An exposed strand edge and a patch of oily side chains pose a double chemical problem: a partner must satisfy backbone hydrogen bonds while fitting closely enough to exclude water. Our target, the bacterial shufflon protein N-terminal domain-containing protein from Enterobacterales, offers both to a 64-residue minibinder. All structures and binding effects here are computed, not measured.

Target sequence: MGQQYVTGVVKTAPKPASITGAHLQRTGNALSEKGMRRIAAQINGMGGYVDEKNIAIGAYGGWTSQPRDFGLDCRYGHIAIALSSEILGSVLQESDRLYRFQVKHKPELNRMNTAIDMGGNNLNNTNAVNAKEGVFSKTVTANGDIKSQGGWLVTQDNKGWMNSKHRGGFYMSDDEWIRAVNNKVFILEDS

Starting binder: SLYFIMIIARNINEDDVDKLLDVIDFAKEIYESGEYTKEEKAELIEELFEEYGIEAEVTVIEKN

Co-folded model of the target and the binder:
Amino acid sequence: MGQQYVTGVVKTAPKPASITGAHLQRTGNALSEKGMRRIAAQINGMGGYVDEKNIAIGAYGGWTSQPRDFGLDCRYGHIAIALSSEILGSVLQESDRLYRFQVKHKPELNRMNTAIDMGGNNLNNTNAVNAKEGVFSKTVTANGDIKSQGGWLVTQDNKGWMNSKHRGGFYMSDDEWIRAVNNKVFILEDS
Amino acid sequence: SLYFIMIIARNINEDDVDKLLDVIDFAKEIYESGEYTKEEKAELIEELFEEYGIEAEVTVIEKN
């Protein structure tokens, strides 16, 4: 109110003022609470709405305010927008978040656009892993079969396959022989 | 920051959303500018909403 200085810079800025007056006609309909939340959510973290108690509430719960404490006339049905460095920074972070629940017709919200760093923590309770490659620095333990559908099972360091209980198997330790683990004899059984 | 700017927009319906988003993009640029005081920013944002035909009230809210 005491500031009388207005620079002319903003008034010369290019604007999308080509919006015709034809679509400016208002219906006069009041927004429902669902409608207010839907509009506020489209303004990312900046957007909110004024509730029945005249409290401005951010759509994602990121902020609250009582605008009347600051001289703003607000009522139920009004849209509130908060511009702050914290909210603007949070909006960028929120756009990169991975949703835990499916949103109808928006599969990208459950999609990673970069690698996940688990920080050395577990990935638990996974139904299936469908991946192109796997690299494990330690043991792989399976209660069921391990199948190779189009490749080899390859070993190194003079190791092969072995049954752990009966300690028989085969391996190689030079370029010449396939060897029996623990000198087991191969046997053919005829029933 | 030590302040934020609150905007109360009135008579908004779903048909106004695209226009509102455009105005808010310009308001963000004003808010982030180093050329204006916080009070000047509030005045410019209020004028911006008026030029787009959106009834709005704008104020600076300081953090203590």

The binder's first strand pairs with the target's Ile79, Ile81 and Leu83, while its first helix lies against the target's Ile39, Ile43, Met46 and Leu88. This design begins as the current lead.

## Position 8, valine

Problem: Would changing isoleucine 8 to valine help or hurt the interaction?

Solution: It is predicted to hurt. On the first strand, Ile8 nestles among the target's Pro67, Leu72, Cys74, His78 and Ala80. Valine, a carbon shorter, loses Ala80 and the pose shifts, suggesting an underfilled pocket.

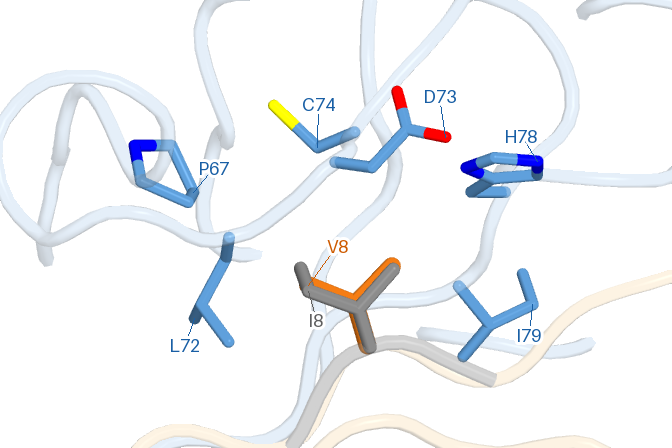
Isoleucine 8 (gray, old) to valine (orange, new), with target residues in blue, including Pro67, Leu72, Cys74 and His78. Each close-up shows one of several predicted models, with close polar atoms joined by dashes; the text follows the consensus of the predictions, so the two can differ.

## Position 9, glutamine

Problem: With alanine 9 changed to glutamine, does the binder hold on as well?

Solution: No, its predicted hold weakens. The strand keeps its backbone hydrogen bond to target Ile79, and glutamine adds packing there. But the pose shifts, and binder Ile7 and Ile12 lose target Leu83 and Ile39, respectively. The larger, polar side chain may disturb its oily neighbours.

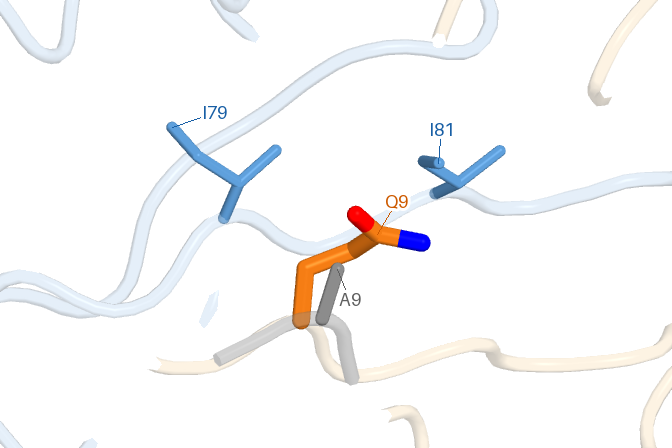
Alanine 9 to glutamine, beside target Ile79 and Ile81.

## Position 10, phenylalanine

Problem: Does changing arginine 10 to phenylalanine outperform the current lead?

Solution: No, predicted binding is far worse. From its loop, Arg10 hydrogen-bonds to the backbone of target Asp73 and rests against His78. Phenylalanine's ring cannot donate such a bond, a plausible cause, though the mutant has no reliable pose to inspect.

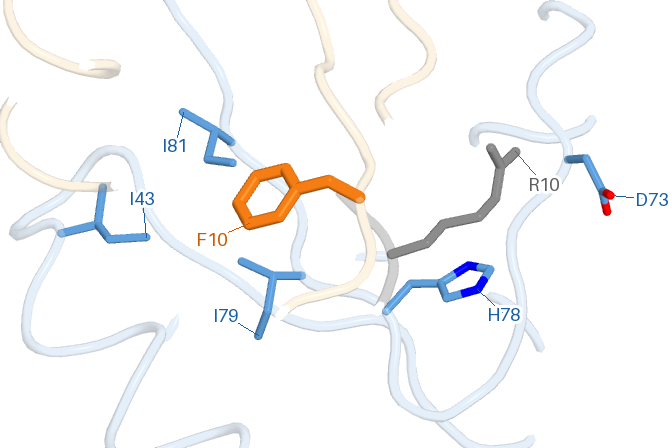
Arginine 10 to phenylalanine, overlaid on the earlier pose near target Asp73 and His78.

## Position 36, isoleucine

Problem: Were we to change tyrosine 36 to isoleucine, how would the binder fare?

Solution: Likely on par with the current lead. The pose shifts, but neither residue at this loop position steadily touches the target. We keep tyrosine.

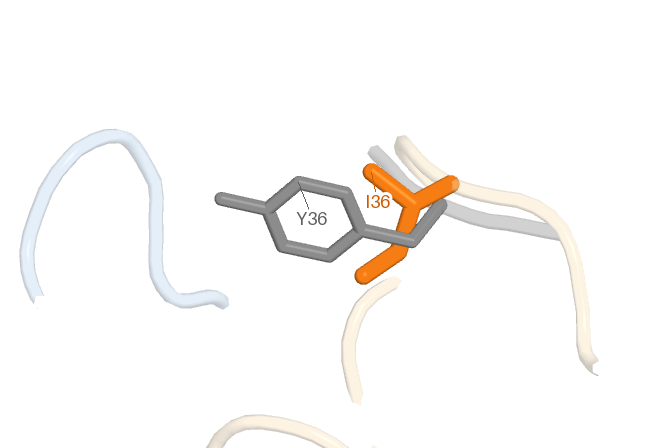
Tyrosine 36 to isoleucine, with no target residue close enough to draw.

## Position 6, valine

Problem: Does changing methionine 6 to valine leave less affinity?

Solution: Yes, less is predicted. Met6 reaches from the first strand to target Trp63 and Leu72. Valine only grazes Ser65, Pro67, Leu72 and Ile81 in a shifted pose, so methionine's length probably matters.

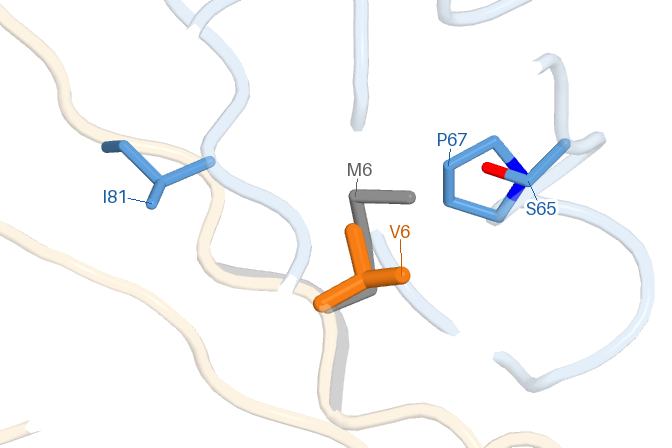
Methionine 6 to valine, near target Ser65, Pro67 and Ile81.

## Position 7, tyrosine

Problem: Can you tell me whether changing isoleucine 7 to tyrosine improves affinity?

Solution: No, computed affinity drops. Ile7 pairs backbones with target Ile81 and lies against Ile81 and Leu83. The mutant binds in a different modelled pose, where tyrosine meets target Ala56, Pro67, Leu72, Cys74 and Ala80 and hydrogen-bonds to Ser65. The ring may be too bulky for the original strand pairing.

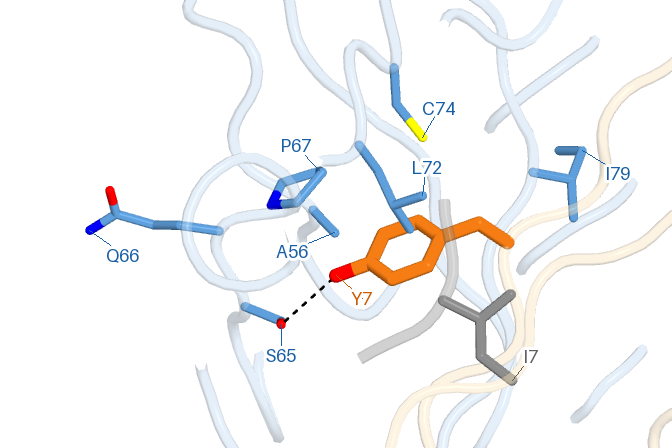
Isoleucine 7 to tyrosine, among target Ala56, Ser65, Pro67, Leu72 and Cys74.

## Position 24, methionine

Problem: Would changing isoleucine 24 to methionine help or hurt?

Solution: It is predicted to help. This first-helix residue keeps target Met46 and Ile81 and trades Ile43 for Leu83, which binder Ile7 releases. As the pose shifts, binder Leu20 also reaches Ile81. A flexible, unbranched chain may suit this oily surface better. The mutant becomes the current lead.

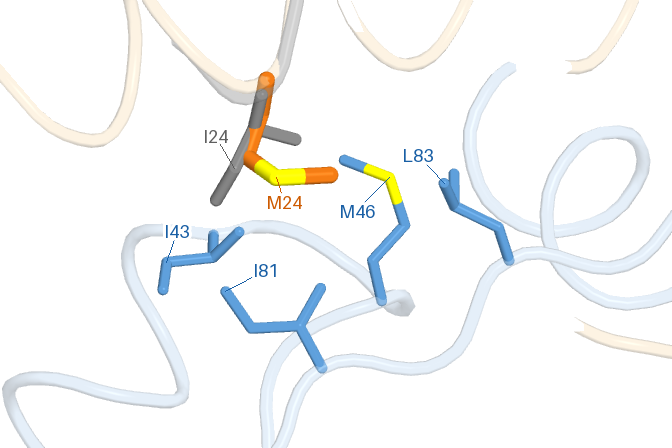
Isoleucine 24 to methionine, among target Ile43, Met46, Ile81 and Leu83.

## Position 8, histidine

Problem: With isoleucine 8 changed to histidine, does the binder hold on as well?

Solution: No, its predicted hold is far weaker. No trustworthy pose emerges to compare with isoleucine's packing. A flat, polar ring presumably suits the largely nonpolar pocket poorly.

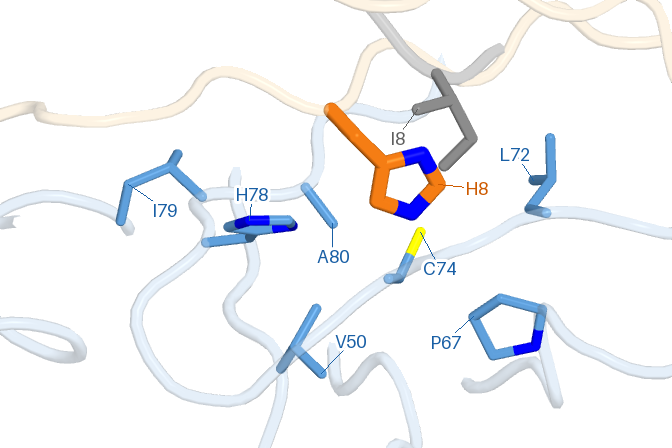
Isoleucine 8 to histidine, with target Pro67, Leu72, Cys74, His78 and Ala80.

## Position 22, glutamate

Problem: Does changing aspartate 22 to glutamate outperform the current lead?

Solution: No, they are predicted to perform alike. This first-helix position keeps its charge and has no lasting target contact either way, although the pose shifts. Aspartate stays.

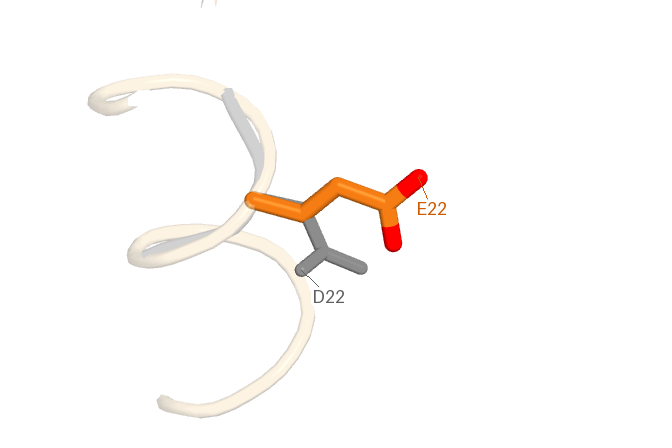
Aspartate 22 to glutamate, with no target residue within drawing range.

## Position 59, alanine

Problem: Were we to change threonine 59 to alanine, how would the binder fare?

Solution: Likely better than the current lead. Both residues touch target Leu72 from the second strand. The pose shifts, with binder Phe4 gaining target Phe70 and binder Leu20 losing Ile81. Shedding a hydroxyl and some bulk may ease the fit against leucine. We carry this replacement forward.

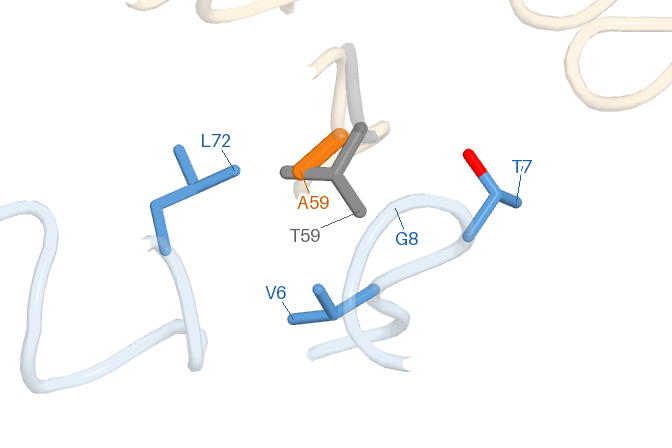
Threonine 59 to alanine, near target Val6, Thr7, Gly8 and Leu72.

## Position 54, tryptophan

Problem: Does changing isoleucine 54 to tryptophan leave less affinity?

Solution: Yes, the prediction is lower. Neither loop residue makes steady target contact, so the effect seems indirect. Despite gains elsewhere, binder Ile12 and Val17 lose target Ile39, and binder Met24 loses Leu83. The large ring may disturb the binder's own packing.

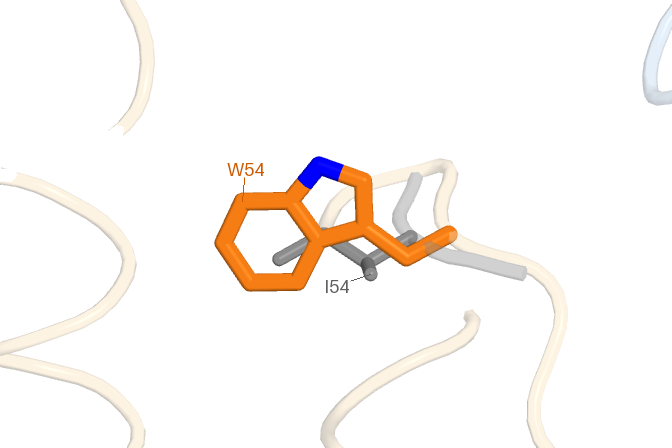
Isoleucine 54 to tryptophan, with no target residue near enough to show.

## Position 8, methionine

Problem: Would you tell me whether changing isoleucine 8 to methionine improves affinity?

Solution: No, predicted affinity drops. Methionine touches the same pocket residues, yet binder Met6 loses target Trp63 and binder Arg10 loses its hydrogen bond to Asp73. Taken with valine and histidine, this suggests that the pocket selects isoleucine's size and shape as well as its oiliness.

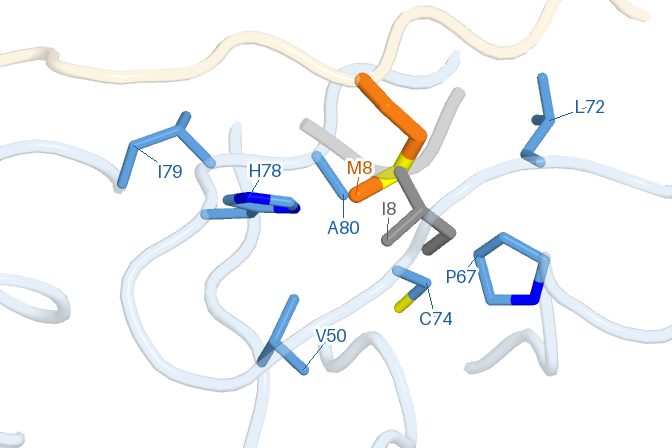
Isoleucine 8 to methionine, among target Pro67, Leu72, Cys74, His78 and Ala80.

## Position 46, glutamine

Problem: Would changing glutamate 46 to glutamine help or hurt?

Solution: Neither, by the prediction. On the second helix, Glu46 lies against target Lys11, whereas glutamine merely brushes Thr12. The charge appears dispensable, but the current lead stands.

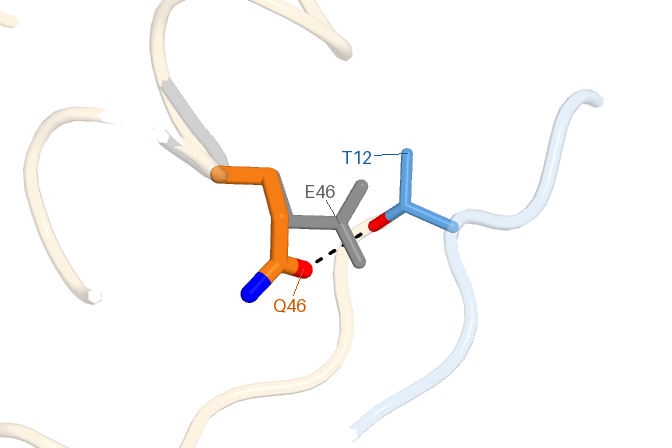
Glutamate 46 to glutamine, beside target Thr12.

## Position 62, aspartate

Problem: With glutamate 62 changed to aspartate, does the binder hold on as well?

Solution: Yes, about as well in the model. This second-strand residue exchanges a glancing contact with target Tyr5 for similarly faint ones with Val6, Thr7, Gly8 and Val10 as the pose shifts. Side-chain length seems to matter little, and glutamate remains.

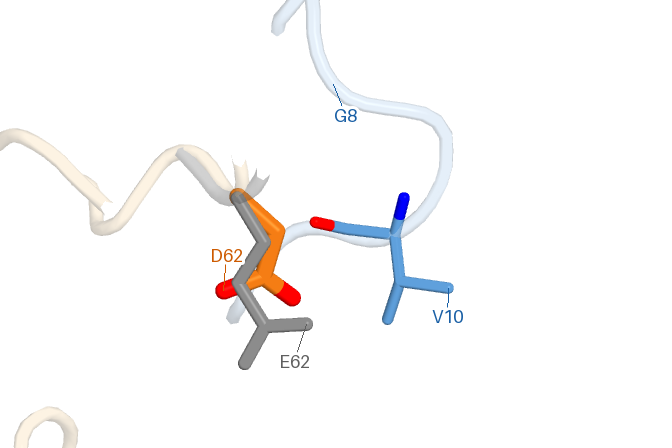
Glutamate 62 to aspartate, near target Gly8 and Val10.

## Positions 11, 21 and 32

Problem: Does a mutant combining asparagine 11 to glycine, leucine 21 to isoleucine and glutamate 32 to leucine outperform the current lead?

Solution: Yes, it is predicted to. In the loop, Gly11 gives up asparagine's faint touch on target Arg26. On the first helix, Ile21 settles against target Gln42, where leucine only skimmed Gln42 and Ile43. Leu32 keeps the contact with target Leu88, offering it a nonpolar partner in place of a charged one. The replacements arrive together, so none can be credited alone, and all are kept.

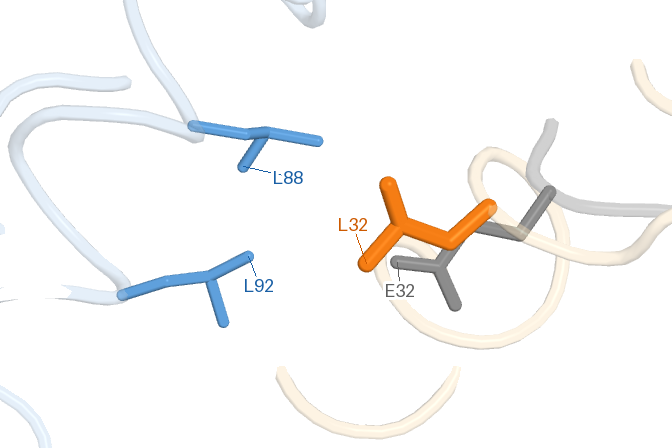
Glutamate 32 to leucine, beside target Leu88 and Leu92.

## What the target wants

The best design carries Gly11, Ile21, Met24, Leu32 and Ala59, and is predicted to bind far better than the start, with a confidently modelled interface.

Final binder: SLYFIMIIARGINEDDVDKLIDVMDFAKEIYLSGEYTKEEKAELIEELFEEYGIEAEVAVIEKN

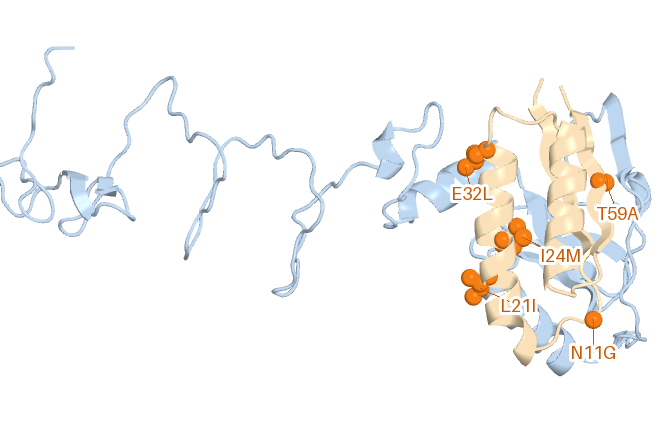
The whole complex, with the target pale blue, the binder pale orange and side chains that differ from the start as orange spheres.

The predictions favor backbone pairing along both binder strands: positions 5, 7 and 9 with target Leu83, Ile81 and Ile79, and positions 58, 60, 62 and 64 with the target stretch from Tyr5 to Thr12.

Around that framework, they favor a long nonpolar chain at binder position 6, isoleucine at 7 and 8, small alanine at 9, and arginine at 10 to reach the backbone of target Asp73. Flexible methionine suits position 24, against target Met46, Ile81 and Leu83, and alanine suits 59, beside target Leu72. Gly11, Ile21 and Leu32 are supported only as a set.

The tested replacements at 22, 36, 46 and 62 make little predicted difference. The changes to avoid are shortening residue 6, reshaping residue 8, enlarging residue 9, and placing aromatic rings at 7, 10 or 54.